The target is a rhodanese domain-containing protein from Hypocreomycetidae, and the binder is a nanobody, numbered sequentially along its chain.

Target sequence: MMKEDESVAGKDYLLIDLRRTDHQGGTIRGSINLPAQSLYPALPTVYNMIKAAGIRRVIWYCSSSRGRGTRAACWFSDYLEEKGDTSTQSLILLDGIKGWAKGGAEYVECIDDYDHAYWESQ

Starting nanobody sequence: QVQLVESGGGLVQAGGSLRLSCAASRRGYDVYEMAWFRQAPGKEREFVAKIRWRSGSTTYGDSVKGRFTISRDNAEYLVYLQMDSLKPEDTAVYYCAAGRQVVYLGRLIEFQYWGQGTQVTVSS

Predicted starting complex, target first:
Amino acid sequence: MMKEDESVAGKDYLLIDLRRTDHQGGTIRGSINLPAQSLYPALPTVYNMIKAAGIRRVIWYCSSSRGRGTRAACWFSDYLEEKGDTSTQSLILLDGIKGWAKGGAEYVECIDDYDHAYWESQ
Amino acid sequence: QVQLVESGGGLVQAGGSLRLSCAASRRGYDVYEMAWFRQAPGKEREFVAKIRWRSGSTTYGDSVKGRFTISRDNAEYLVYLQMDSLKPEDTAVYYCAAGRQVVYLGRLIEFQYWGQGTQVTVSS
């Protein structure tokens, strides 16, 4: 879905980077950075934005997506349920940016400000 | 690792009812919902119903809404699909799934754990 030629961040999906002080190594192209610590009060605004834009898929990630990514996806799923919205998906990017950076050249090329030394040391 | 085993499939006449069961070997830490999918010969796999494990909230595919009911038994790690007013078009292999939908390397993965399926055949 994200690698398809016609799939555009901000139009077909919203990609949210939850990192704050640990956002080393670059960012996946098309990400908006919304640190997890400030996310919960912003969920209604995120919802209003994606509905106005006709976006039906929101994808959350952090470094590995085992903590913050999972929590954010669950918070937004709860919000969708409260609103009665069944058309919008709250999705976790499995293994986060770490998984993406290890996916090979075609994935690395989609990391803005890619830091080769950082990822080689990981 | 979560293993899923479906049961309750069989042959039933149109207009009849059938109840499918899915037993999970344990509740995995990554299981937030359980779902039923189905696949008829020559067709793509179709979402049928899902239930959020903690809240019990349910979602149904358009083709089964009002006729099928998903439910759960938390104590036994069981999920049921009650199928009423069955039609020949409901003939398919029904699969139980567990986990949650994720994106991996830009690709949507529906669920992490899947059963082997149980056949439901609805005769006219």

All structures and outcomes here are computed predictions, and none has been confirmed by experiment.

If G106M were made in CDR3, binding would probably be compromised. The original glycine forms backbone hydrogen bonds with target M1 and M2, and a side chain may hinder that close approach. The variant cannot be placed reliably, so the starting design remains the running best.

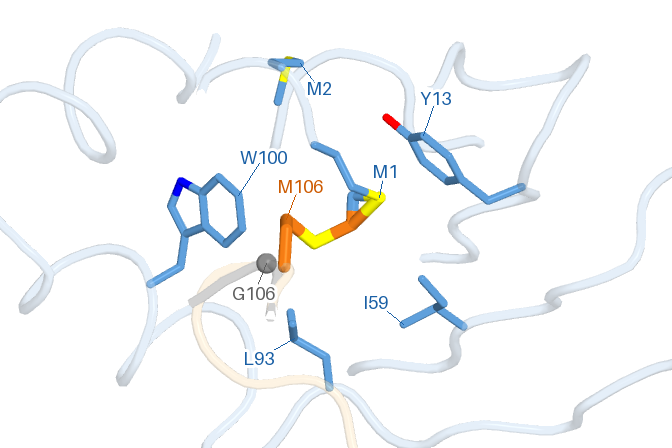
G106M near target M1, M2 and W100, with the old side chain gray, the new one orange and target residues blue. Only one of the repeated predictions is pictured each time, with dashes for its possible hydrogen bonds; the discussion ignores those that don't recur across predictions.

Bearing Y32L in CDR1 and L108K in CDR3, the binder is predicted to bind less strongly. Y32 originally rests against target T70 and C74, and L108 against target L91. Losing the ring or putting a charge beside leucine could be responsible, but the new contacts are uncertain.

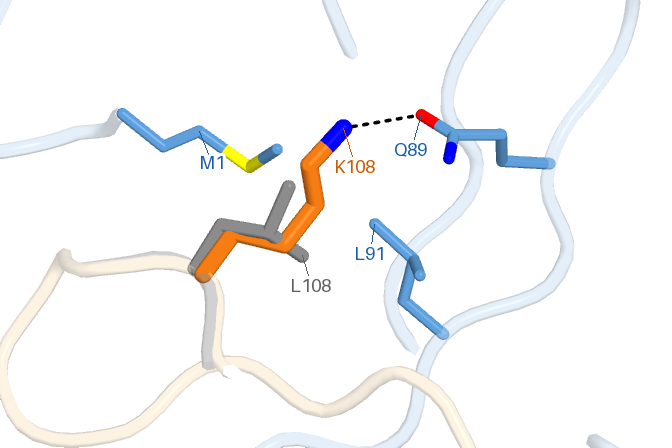
L108K near target M1, Q89 and L91.

V102R and G106A, both in CDR3, make predicted binding much weaker. No dependable complex emerges. Arginine replaces a nonpolar contact with target L94, while alanine adds a methyl group where the backbone meets target M1 and M2; either could disturb the loop.

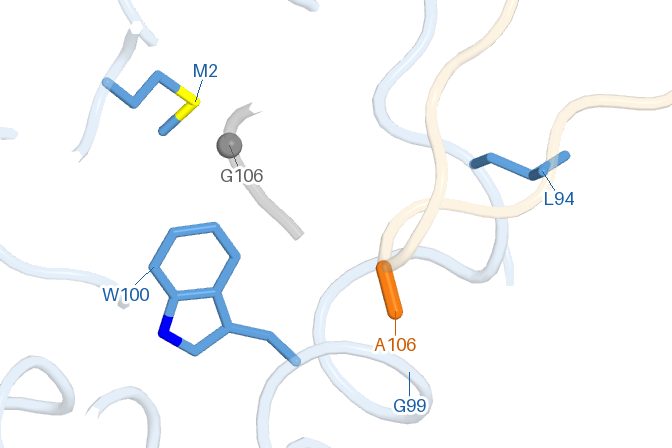
G106A laid onto the earlier design's pose, near target M2, L94 and W100.

With Y32I, S55D, S57G and G106L, binding would probably be severely compromised. The binding geometry is unresolved. Besides changing the ring at 32 and the glycine at 106, these edits remove the hydroxyl through which CDR2 S57 bonds to target E81 and introduce a negative charge near that glutamate.

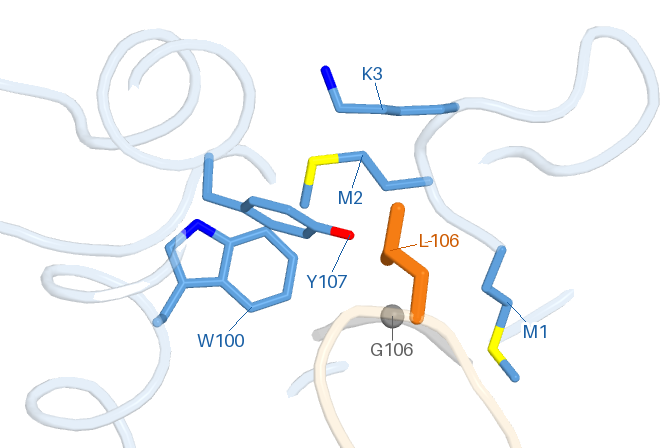
G106L near target M1, M2 and Y107.

Bearing S57T, the binder has about the same predicted affinity. Threonine retains the hydroxyl and, like serine, hydrogen-bonds to and lies against target E81. The extra methyl group brings no evident benefit, and the edit is not kept.

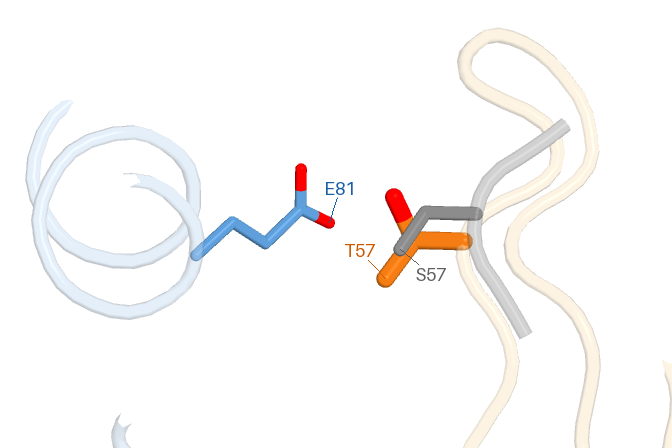
S57T beside target E81.

R52S, W53T, R100F and V103I together make predicted binding weaker. In the running best, CDR2 R52 forms salt bridges with target D78 and E81, while W53 has no consistent contact. In CDR3, R100 bonds to the target S90 backbone, and V103 sits among target I59, L91 and L93. Lost charge pairing or crowding may contribute, but the variant yields no reliable structure.

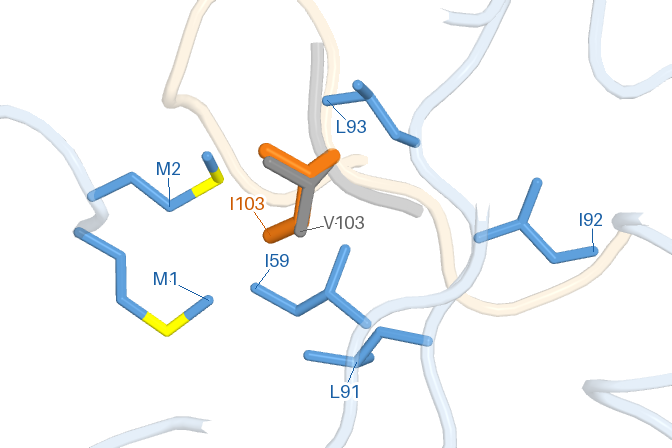
V103I near target I59, L91, I92 and L93.

If S55Y, Q101P, Y104Q and L108I were made, binding would probably be improved. P101 trades a hydrogen bond to target Q89 for contact with L91 and a backbone hydrogen bond with I92. Binder I108 reaches target M1 and R57 as well as L91. Y55 lies against target E81, which serine only grazed, and Q104 preserves the contact with target L94.

A closer fit of CDR3 along the target strand may outweigh the loss of binder R52's salt bridge to D78, although no edit can be credited alone. All four carry forward into the new running best.

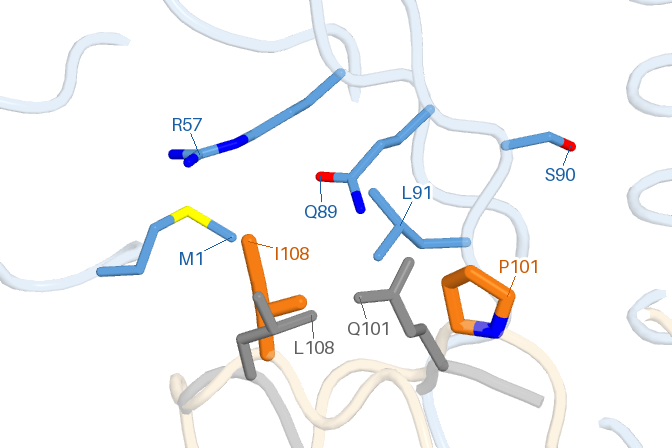
L108I and Q101P near target M1, R57, Q89 and L91.

Bearing R100P, the binder is predicted to bind more strongly. Proline gives up the hydrogen bond that arginine makes to target S77 in the running best, but keeps the contact with I92. In CDR1, Y29 gains contacts with target R71 and C74, and Y32 with A73. A compact, rigid residue may steady CDR3 and let CDR1 settle against the helix. This becomes the running best.

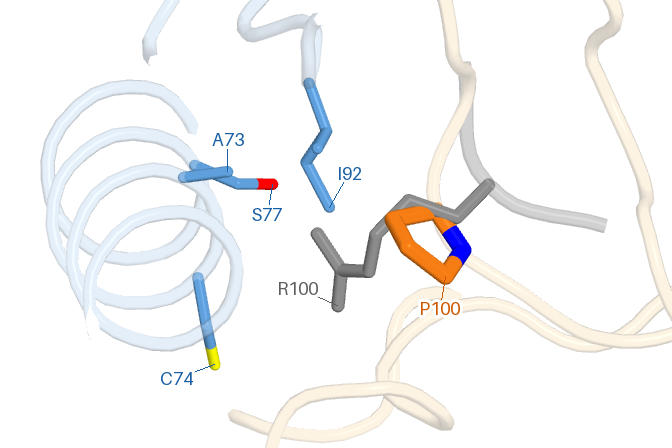
R100P near target A73, C74, S77 and I92.

D30E, Y32H, R52E and R54I make predicted binding much weaker. Binder E52 places a negative charge near target E81, and I54 touches target D78 without arginine's salt bridge. H32 bonds to D78 but loses tyrosine's contacts with A73, C74 and S77, while E30 loses a marginal contact with target T70. Poor charge matching is a plausible contributor.

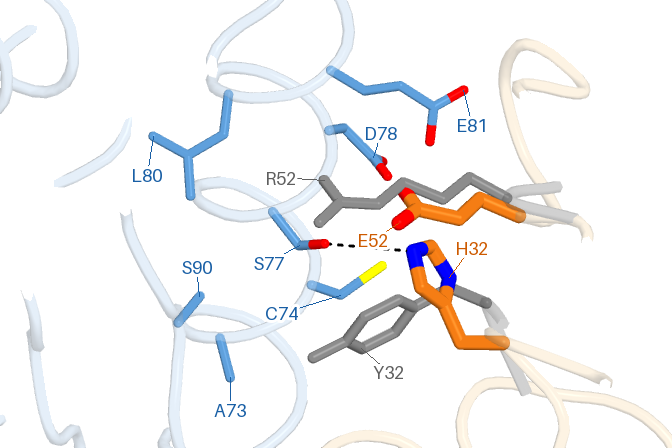
Y32H and R52E near target C74, S77, D78 and E81.

If W53T and Y55S were made in CDR2, binding would probably be improved. The restored S55 hydrogen-bonds to target E81, replacing Y55's backbone bond to E81 and its packing on E81 and E82. Neither residue at 53 contacts the target consistently. Binder Y29 gains a hydrogen bond to target W75, and Y32 gains bonds to D78, although binder G56 and S57 lose backbone bonds to E81. Reduced bulk may allow the loops to reseat. Both edits enter the running best.

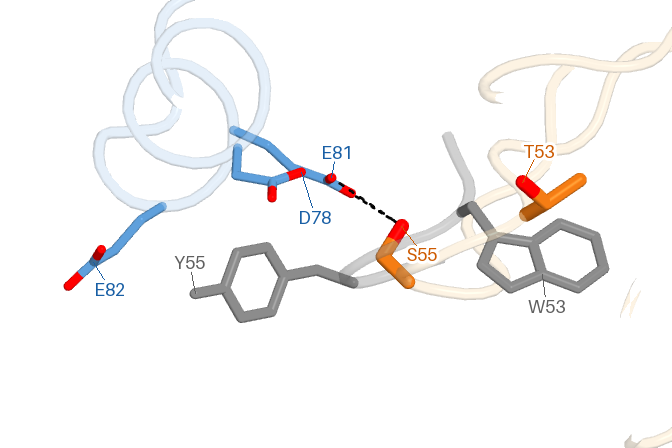
Y55S and W53T with target D78, E81 and E82.

Bearing Y29R, R52K, S57H and L105F, the binder is predicted to bind far less strongly. Y29's broad contact with target T70, R71, C74 and W75 gives way to an arginine near the like-charged R71. Binder K52 stays positive but loses the salt bridge to target E81, and H57 loses the hydrogen bond to it. F105 adds contact with target G103, apparently too little to compensate.

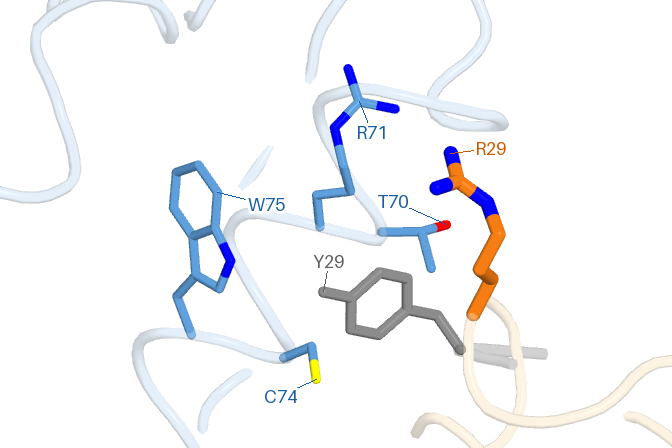
Y29R near target T70, R71, C74 and W75.

R52S and P101Q make predicted binding much weaker. Binder S52 loses the salt bridge to target E81 and the bond to the S77 backbone. Q101 keeps proline's contacts with target L91 and I92 and adds a bond to Q89. Binder Y29 and Y32 also lose hydrogen bonds, so the damage appears concentrated along the target helix.

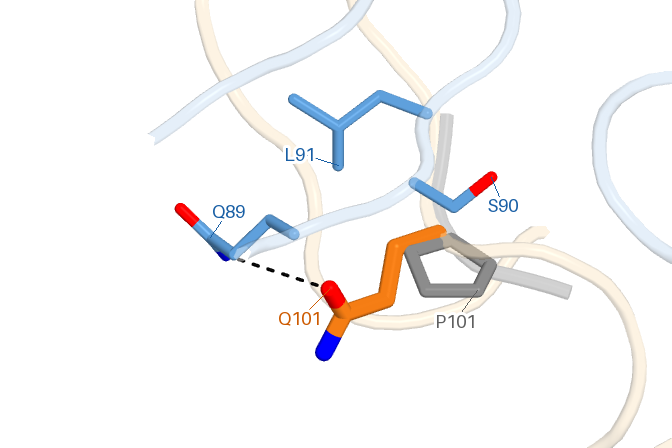
P101Q near target Q89, S90 and L91.

With Y32F, R52E, R54S and V102S, binding would probably be severely compromised. The complex cannot be modelled with confidence. The edits remove a hydroxyl and two positive charges facing target D78 and E81, add a negative charge there, and put a polar residue where valine meets target I92 and L94.

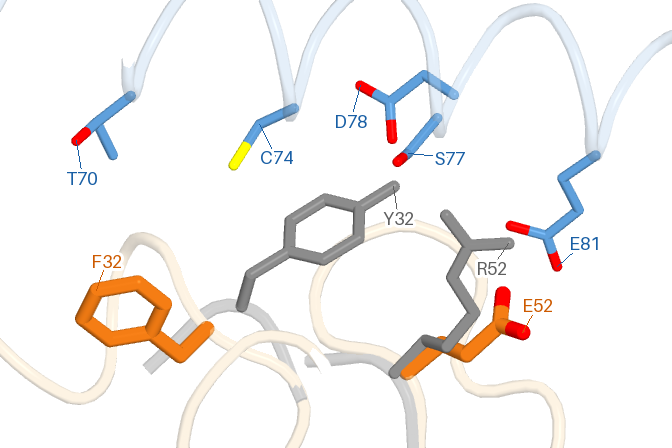
Y32F and R52E laid onto the earlier design's pose, near target S77, D78 and E81.

Bearing R52S alone, the binder is predicted to bind far less strongly. Serine makes no lasting contact in place of arginine's interactions with target S77 and E81, and binder Y32 loses its bond to the target D78 backbone. This edit is thus enough to account for the large drop seen alongside P101Q. Arginine's reach and charge probably both matter.

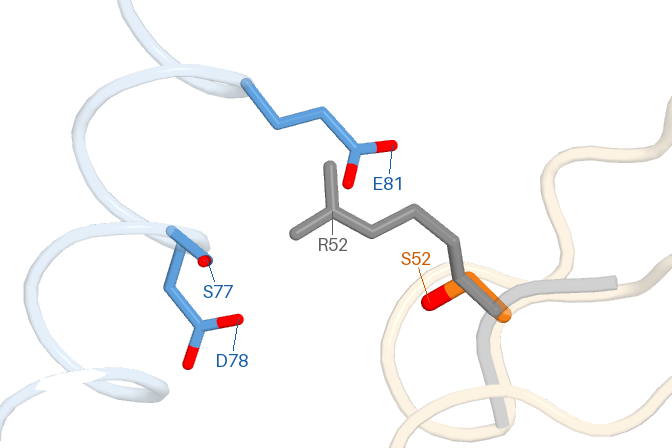
R52S near target S77, D78 and E81.

L105M in CDR3 makes predicted binding essentially no different. Methionine rests on target Y107 as leucine does, suggesting that either nonpolar chain suits the ring. Binder Y32 and R52 gain hydrogen bonds to target S77 without a clear benefit, and the running best stands.

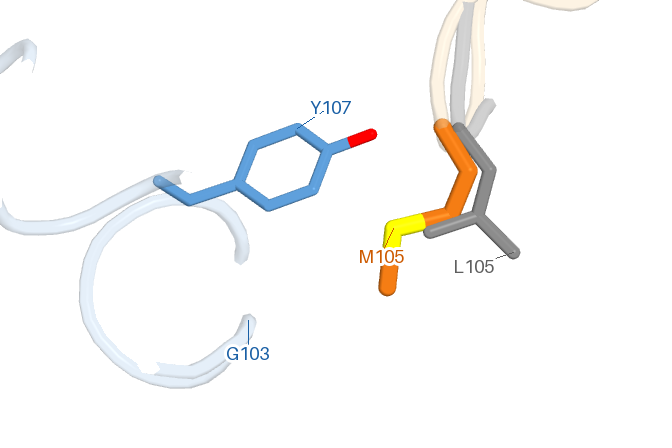
L105M near target G103 and Y107.

If Y29H, Y32A, R52I and S55N were made, binding would probably be severely compromised. Binder H29 touches target T70 and I92 but no longer R71, C74 or W75. A32 has no stable contact and I52 only brushes target E81, although N55 keeps a hydrogen bond to it. Losing so much of the hold on the helix likely explains the result.

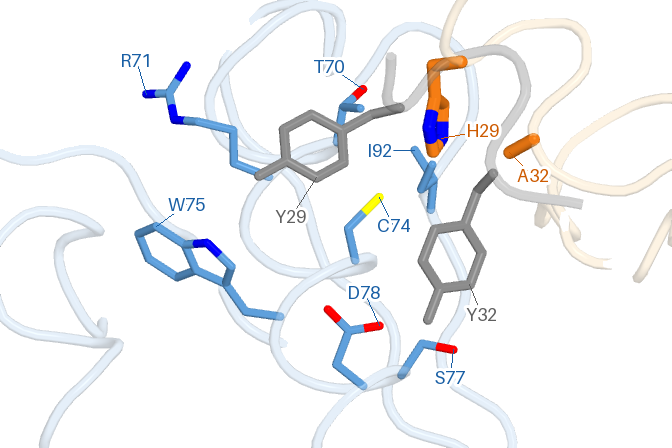
Y29H and Y32A near target T70, C74, W75 and D78.

The best design overall is the one produced by W53T and Y55S. It differs from the start by W53T, R100P, Q101P, Y104Q and L108I, has a confidently modelled interface, and is predicted to bind far more strongly.

Final nanobody sequence: QVQLVESGGGLVQAGGSLRLSCAASRRGYDVYEMAWFRQAPGKEREFVAKIRTRSGSTTYGDSVKGRFTISRDNAEYLVYLQMDSLKPEDTAVYYCAAGPPVVQLGRIIEFQYWGQGTQVTVSS

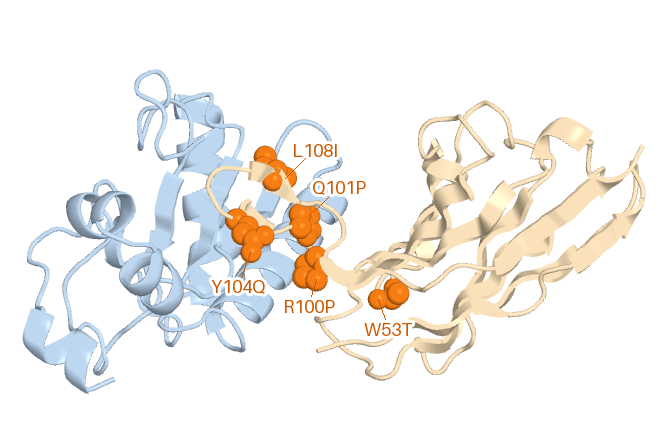
The final complex, with the target pale blue, the binder pale orange and side chains that differ from the start as orange spheres.

Against the target's acidic D78 and E81, the predictions favor arginines at binder positions 52 and 54, supported by small hydrogen-bonding residues such as serine at 55 and serine or threonine at 57. They also favor tyrosines at binder 29 and 32, which cover the helix from T70 to D78 and hydrogen-bond to W75 and D78. R52 has the most direct support, since the other arginine and the tyrosines are changed only in combination with further edits.

Along target L91 to L94, the predictions favor a compact, largely nonpolar CDR3: proline at 100, alongside P101, V102 and V103, with 101 and 103 pairing backbone to backbone with the target. Leucine or methionine suits binder 105, glycine suits 106, and isoleucine fits at 108. They disfavor replacing R52 or adding a side chain at 106 and, less conclusively, placing negative charge near target E81, positive charge near target R71, or charged residues against the nonpolar strand.